Student: The target is the Fe-S cluster assembly protein HesB from Actinomycetes: MLDITHAASAVIAGLAGDADGDDGGLRIGWSERDGVRAITLAVPARPAAHDEVLLAPSGGRVFVAPDAARHLRGKLLDVRMDVDGQFRFAINHRL

The starting binder is an antibody Fv, numbered sequentially along each chain: VH: QVQLVQSGAEVKKPGASVKVSCKAFGYNFTSYIIHWVRQAPGQGLEWVGWINTLLGITKYAQKFQGRVTMTRDTSISTAYMELSRLRSDDTAVYYCARINLVTPHPKMDVWGQGTMVTVSS VL: DIQMTQSPSSVSASVGDRVTIACRASQDISNKLNWYQQRPGKAPQLLIYAASTLQSGVPSRFSGSGSGTDFTLTINSLQPEDFATYYCQQTDRLPYTFGGGTKLEIK

Predicted starting complex, target first:
Amino acid sequence: MLDITHAASAVIAGLAGDADGDDGGLRIGWSERDGVRAITLAVPARPAAHDEVLLAPSGGRVFVAPDAARHLRGKLLDVRMDVDGQFRFAINHRL
Amino acid sequence: QVQLVQSGAEVKKPGASVKVSCKAFGYNFTSYIIHWVRQAPGQGLEWVGWINTLLGITKYAQKFQGRVTMTRDTSISTAYMELSRLRSDDTAVYYCARINLVTPHPKMDVWGQGTMVTVSS
Amino acid sequence: DIQMTQSPSSVSASVGDRVTIACRASQDISNKLNWYQQRPGKAPQLLIYAASTLQSGVPSRFSGSGSGTDFTLTINSLQPEDFATYYCQQTDRLPYTFGGGTKLEIK
């Protein structure tokens, strides 16, 4: 099960934005490219077919691709602030 | 009707302080960074700093470091900029503008109407 | 800091003219360039972001082009309300610096 920090949840809730932003969510995917396997994050994003939809505590939506779901066990979705004040999402190992 | 509404014009003496407010309407205040930009009479635009409205964390341009303080009150969707030890060359219109907290292309899509601050003896 | 140089500093033109304004960055900023219009006594208003993307509600006679260090704002078929000062702004890295402005005046 993926855990979501309070900070990440608050930022994701902002993605539920304006009338044209019904795609306002964070999507978690899985990539296998050039021998590199990695969880991918897309924001803002719309759900793809067969995505699992998780509701973050503050009301934002997280879309999980079917091939990503098994890689999220024991993981934490967090957010960091860059030097320009922008937020960047990350998935870390839960301690 | 997304808008930022700023406090009214101020006349100050050198050495005083000024605090300008910027109230947000029609959008989620904590989803946007508030940037402050000033414009001296007949001059161009100069970046002063930003406040991340969600965390209250700030960054200031080097020339204002130690003289500017930016704060916010999320309960009334309002950002503040306080500039201390005013000098005559601080005479300018001070604008607030918003930038989305999560974007690959920062843009100041909404600006306050500006607050004229005049510093004269 | 990234220096932003606009040219010309002013231009005189007539209604219906095509006007081109240039902006040069001192280093590569990819497409991280915005254009703003400021009418006398008013706050700036966003016209274009990401070098070429038109902000919602901005008339299609405005267009932007360029990448890297050299950027252009073009106004096709100039209208009376377009007489204003235009600023470019880079958003690649802090501080988000503005160009010096180009004043567009009625001929």

How does it sit?

Tutor: All the structures and binding effects here are computed, not measured in a laboratory. VH CDR-H3 hydrogen-bonds through its backbone to target strand residues Q86 and F87. CDR-H2 lies against target A10, M81, D84, G85 and F87, while CDR-H1 meets target G85 and Q86. VL L94 and Y96 both reach target D84.

Student: Would VH I33P be preferred over the starting design for engaging the target?

Tutor: No, the start is predicted to bind better and remains the parent, the design we build on. VH I33 in CDR-H1 rests against target G85 and Q86. The variant has no reliable pose, but proline probably covers less of that strand and may distort its own backbone.

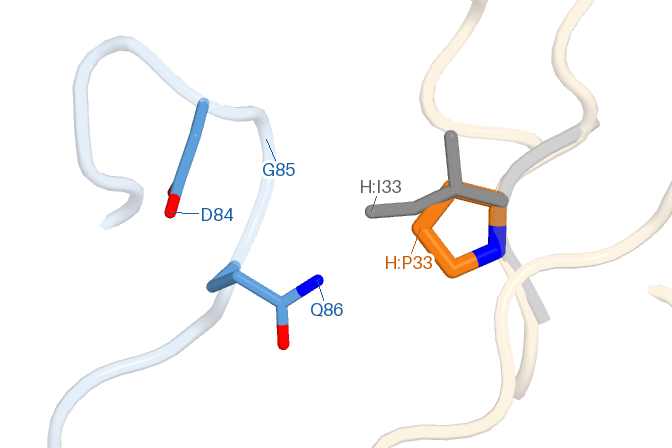
VH I33P, overlaid on the parent's pose near target D84, G85 and Q86, with the old side chain gray, the new one orange and target residues blue. In every panel, a dashed line is a polar contact in that particular model; the text follows the consensus of the predictions, so the two can differ.

Student: Would you expect VH N100T to loosen the hold?

Tutor: No, the predicted hold is about the same, so the parent stays. Either residue at this CDR-H3 position hydrogen-bonds to target Q86 through its backbone, which may explain the tolerance. VH L54 also picks up target V11, without evident benefit.

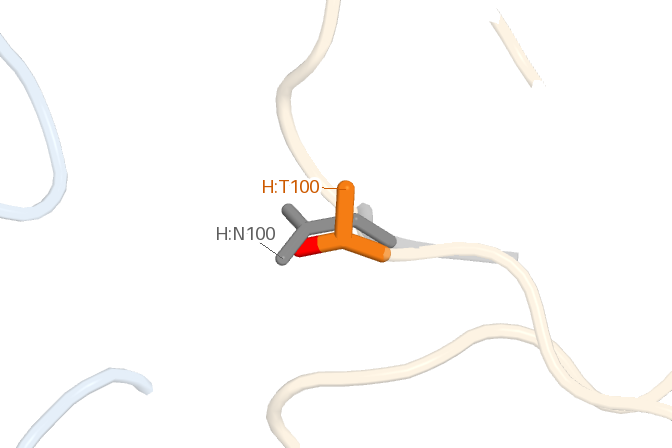
VH N100T, with the parent overlaid on the new pose.

Student: Good or bad for binding: VH N52L?

Tutor: Bad, by prediction. VH N52 in CDR-H2 touches target M81 and hydrogen-bonds to the backbone of target G85. The variant cannot be placed confidently. Leucine is similar in size but lacks the amide, so losing that bond is a plausible cause.

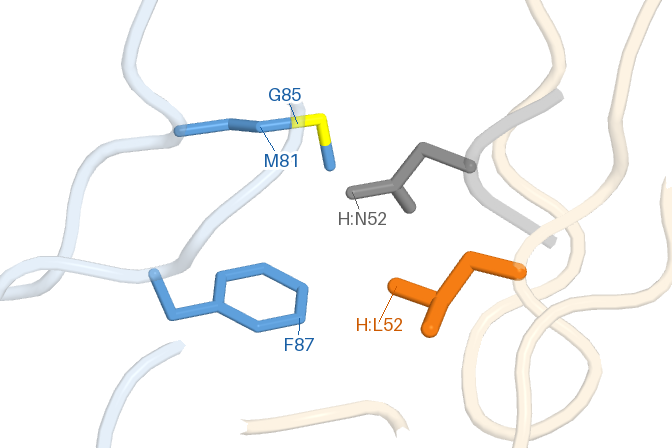
VH N52L beside target M81, G85 and F87.

Student: Should VH K59L be avoided?

Tutor: Not necessarily; it is modelled as neutral, and isn't carried forward. Lysine and leucine alike only graze target V83 from CDR-H2, suggesting that charge matters little at this edge. A new hydrogen bond from VH Y32 to target D18 brings no clear advantage.

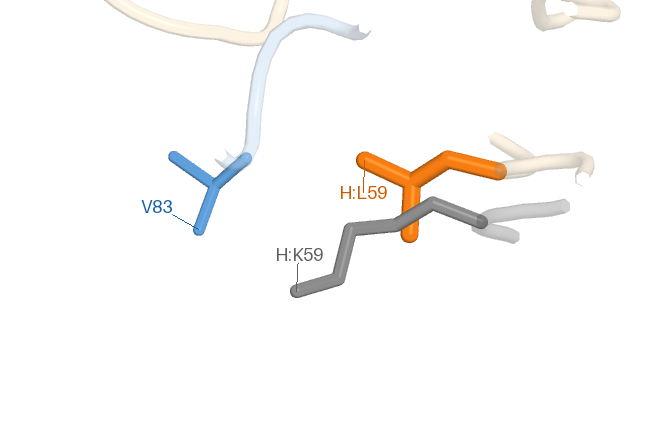
VH K59L beside target V83.

Student: Would VH N52Y with L54I be preferred over the parent?

Tutor: No, the parent is expected to bind better. In its CDR-H2, VH N52 bonds to target G85 and VH L54 leans on target A10 and F87. No dependable pose emerges for the pair. Tyrosine may crowd the strand, or isoleucine's earlier branch may fit poorly; this round cannot separate them.

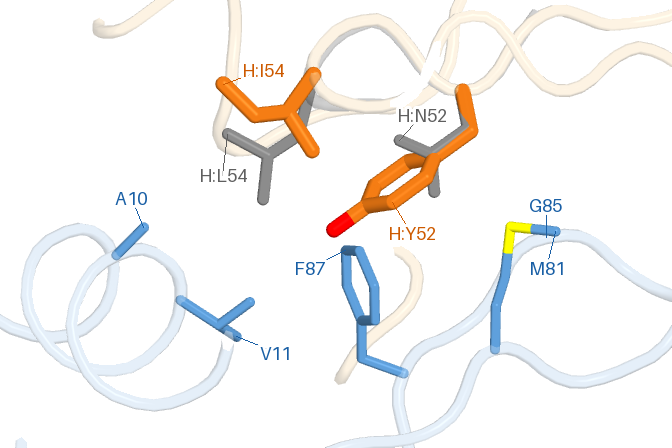
VH N52Y and L54I, overlaid on the parent's pose near target A10, M81, G85 and F87.

Student: Would VH W50H loosen the binder's grip?

Tutor: Yes, the modelled grip loosens. VH W50 in CDR-H2 lies against target D84 and G85, whereas the variant's placement is uncertain. Glycine leaves backbone accessible to a broad ring, and the smaller, more polar histidine probably covers it less well.

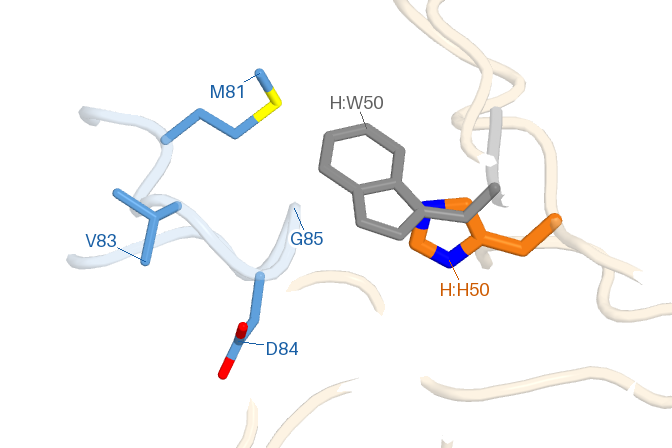
VH W50H near target M81, V83, D84 and G85.

Student: Is VH P106L good or bad for binding?

Tutor: Good, the predictions say, and it becomes the parent. Proline at this CDR-H3 position makes no steady target contact, while leucine reaches target D84 and Q86, plausibly filling unused space. Elsewhere, VH N28 meets target G17 and the VH V102 backbone bonds to target R88, though VL L94 loses contact with target D84.

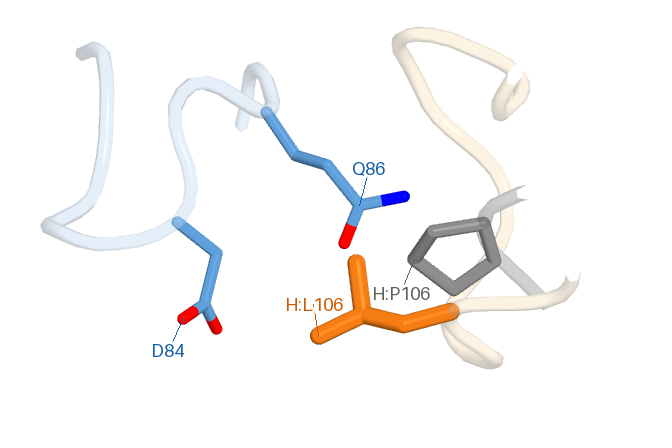
VH P106L beside target D84 and Q86.

Student: Should VH V102F with T103I be avoided?

Tutor: No, the pair boosts predicted binding, and both swaps join VH L106 in the parent. In CDR-H3, VH V102 touches target L15 and V43. Phenylalanine keeps those and adds target V11, F87 and F89, a hydrophobic patch well suited to a large ring. The backbone bonds from VH 102 to target R88 and VH 103 to target Q86 persist. The extra packing is a tempting explanation, but neither swap is tested alone.

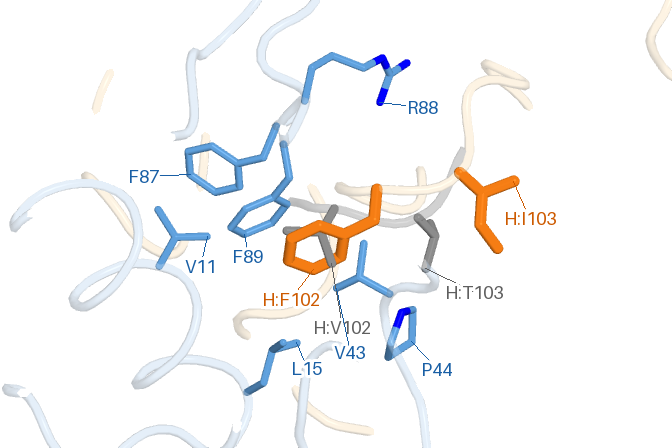
VH V102F and T103I among target V11, L15, V43, F87, R88 and F89.

Student: Would VH L101F with F102M engage the target better than this parent?

Tutor: No, it is predicted to bind far worse. VH L101 packs against target F87 and pairs with it backbone to backbone, while VH F102 fills the neighbouring patch. Without a trustworthy variant pose, I can only suggest crowding by the new ring, poorer filling by flexible methionine, or both.

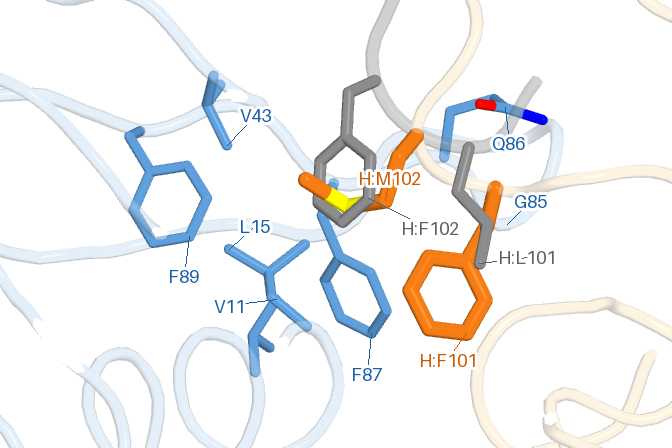
VH L101F and F102M near target V11, L15, V43, F87 and F89.

Student: Would you expect VH S31D with I33R to weaken the hold?

Tutor: Yes, the computed hold weakens greatly. In CDR-H1, VH S31 just brushes target L15, and VH I33 covers target G85 and Q86. The variant finds no convincing pose. Both swaps introduce charges that could be costly to bury, and either might be responsible.

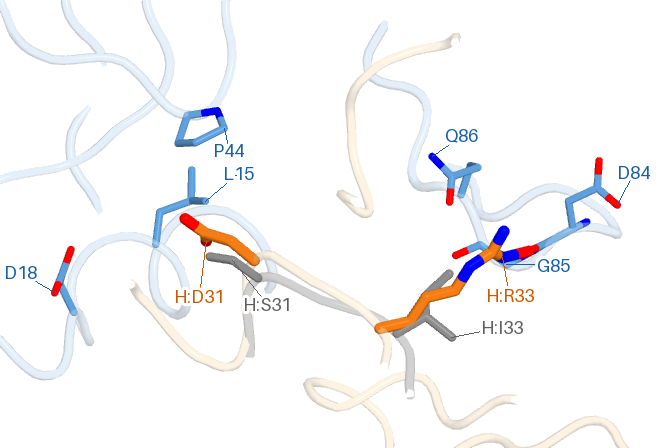
VH S31D and I33R near target L15, D18, D84, G85 and Q86.

Student: Good or bad: VH L55F?

Tutor: Very bad for predicted binding. VH L55 in CDR-H2 sits against target F87, and with phenylalanine the binder has no clear placement. Both side chains are hydrophobic, so the likely problem is shape: a rigid ring may not fit where leucine does.

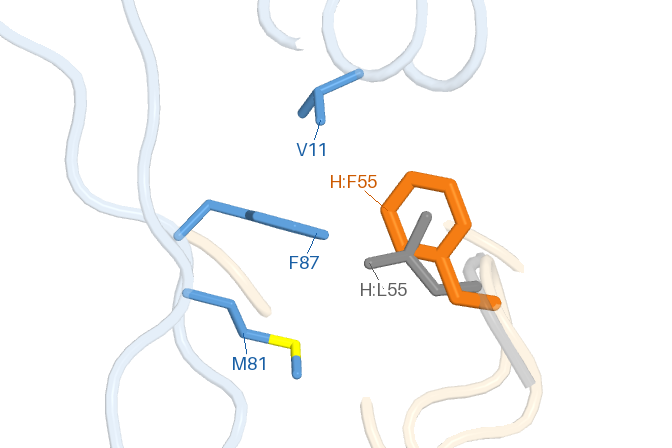
VH L55F near target V11, M81 and F87.

Student: Should I steer clear of VH P104E?

Tutor: Yes, predicted binding drops sharply. VH P104 in CDR-H3 only skims target Q86 and R88, so its contacts don't explain the loss. Glutamate might seem a natural partner for that arginine, but no reliable pose supports a salt bridge.

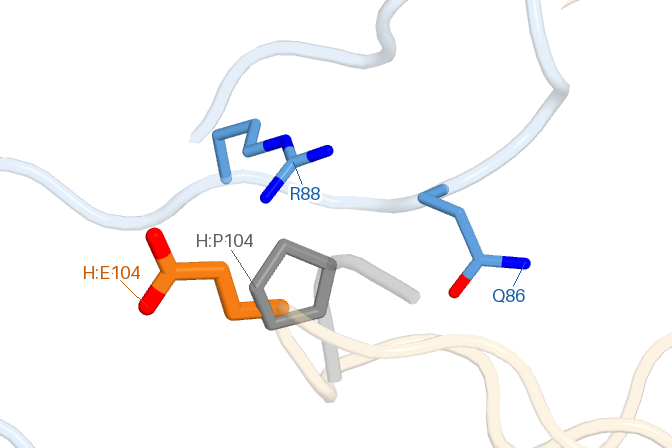
VH P104E beside target Q86 and R88.

Student: Would VH P104L be preferred over the parent?

Tutor: No, the parent is expected to bind far better. Proline's light contact with target Q86 and R88 again gives way to an uncertain pose. Since charged and hydrophobic replacements both suffer, I infer that proline's ring helps hold CDR-H3 in shape.

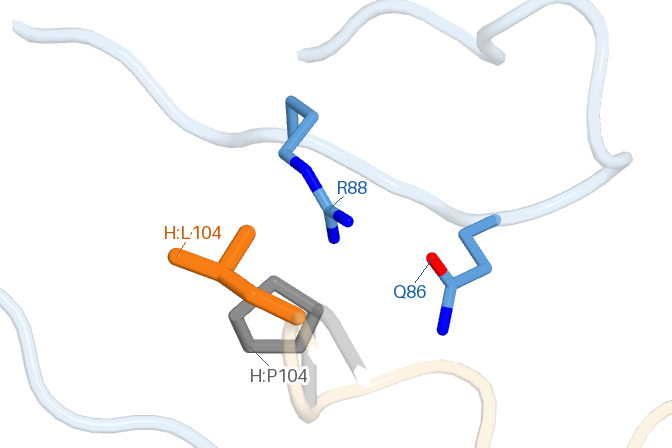
VH P104L, overlaid on the parent's pose beside target Q86 and R88.

Student: Would VH T30E loosen the hold?

Tutor: Yes, markedly so in the prediction. VH T30 in CDR-H1 hydrogen-bonds to the backbone of target G14, near a helix end. The variant's pose is unresolved. Glutamate's side chain normally cannot donate a hydrogen bond, and its negative charge may sit poorly near backbone carbonyls.

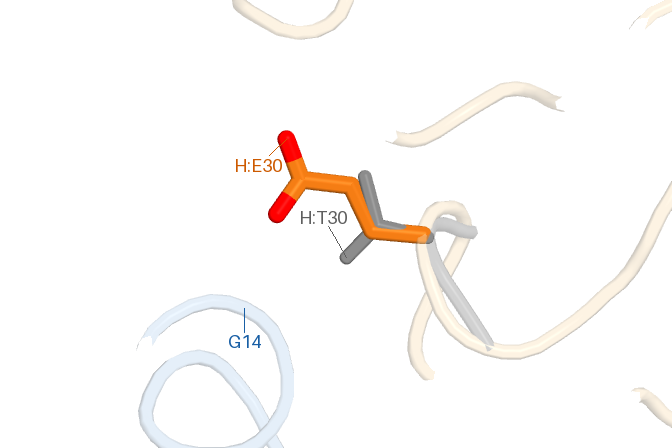
VH T30E, overlaid on the parent's pose beside target G14.

Student: Good or bad for binding: VH L54Y with I99Q?

Tutor: Bad, with a large predicted loss. VH L54 nestles against target V11 and F87 in this parent, while VH I99 in CDR-H3 hardly reaches target Q86. The variant cannot be placed reliably. Tyrosine could be too bulky, or glutamine could unsettle the loop's base; the effects aren't separated.

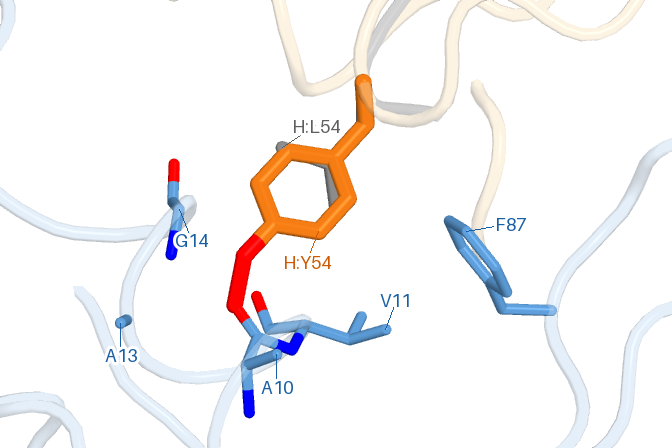
VH L54Y near target A10, V11, G14 and F87.

Student: Should VH T30R be avoided?

Tutor: Not necessarily; it's predicted to be neutral, and the parent keeps threonine. Arginine preserves the bond to the target G14 backbone. VH L54 gains contact with that glycine, while VH F102 loses its bond to target R88. Since a long side chain is tolerated here, glutamate's trouble probably lies in charge or hydrogen bonding.

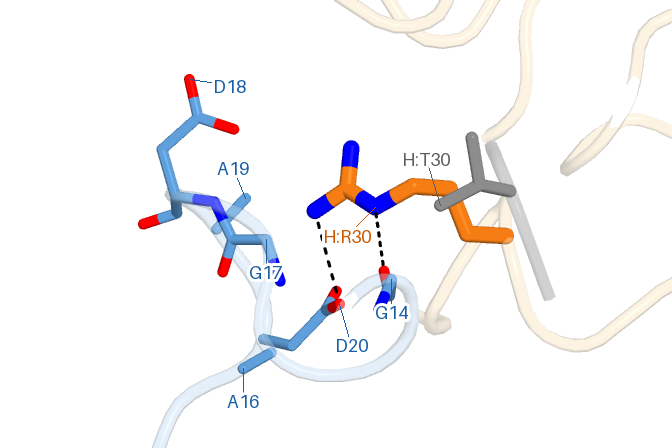
VH T30R near target G14, A16, G17 and D18.

Student: Would VH L101A be preferred for engaging the target?

Tutor: Yes, it is predicted to bind better and becomes the parent. Like leucine, alanine touches target F87 and bonds to it backbone to backbone. Those unchanged contacts don't explain the gain, though a smaller side chain may let CDR-H3 settle more easily against the strand.

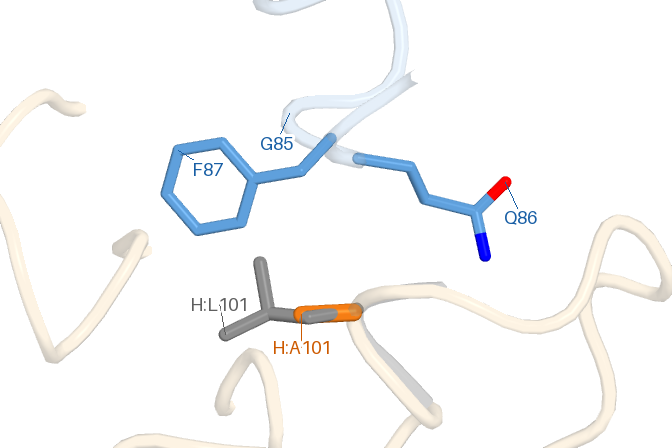
VH L101A beside target G85, Q86 and F87.

Student: Which design is best overall?

Tutor: The one carrying VH L101A, V102F, T103I and P106L: VH: QVQLVQSGAEVKKPGASVKVSCKAFGYNFTSYIIHWVRQAPGQGLEWVGWINTLLGITKYAQKFQGRVTMTRDTSISTAYMELSRLRSDDTAVYYCARINAFIPHLKMDVWGQGTMVTVSS VL: DIQMTQSPSSVSASVGDRVTIACRASQDISNKLNWYQQRPGKAPQLLIYAASTLQSGVPSRFSGSGSGTDFTLTINSLQPEDFATYYCQQTDRLPYTFGGGTKLEIK

It is predicted to bind far better than the start, with moderate confidence in the modelled interface.

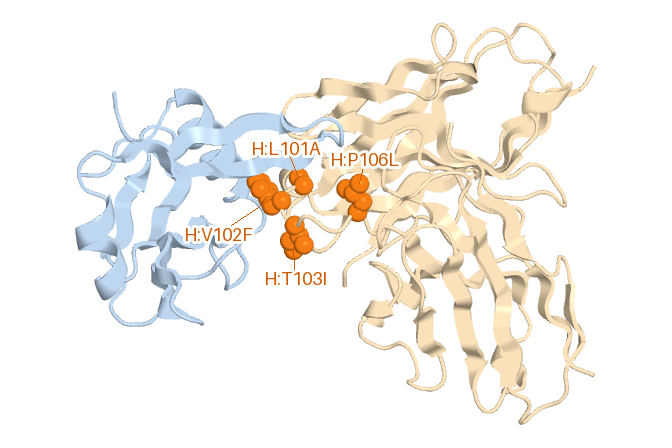
The final complex, with the target pale blue, the binder pale orange and side chains that differ from the start as orange spheres.

Student: So what does this target want from a binder?

Tutor: The predictions favor a CDR-H3 whose backbone, from VH 100 to 103, hydrogen-bonds to target Q86, F87 and R88. They favor small alanine at VH 101, leucine at VH 106 against target D84 and Q86, and phenylalanine at VH 102, tested together with VH I103, in the patch around target V11, L15, V43, F87 and F89.

Around that loop, they favor keeping hydrophobic VH I33 and broad VH W50 over target G85, the amide of VH N52 beside it, and leucines at VH 54 and 55 against target F87, though position 54 is only varied in pairs. Threonine or arginine at VH 30 suits target G14. VH I57 on target M81 and VL Y96 on target D84 also belong to the interface, but are untested.

They argue against negative charge at VH 30, proline at VH 33, histidine at VH 50, leucine at VH 52, a phenyl ring at VH 55, and replacing VH P104, however slight its contact looks.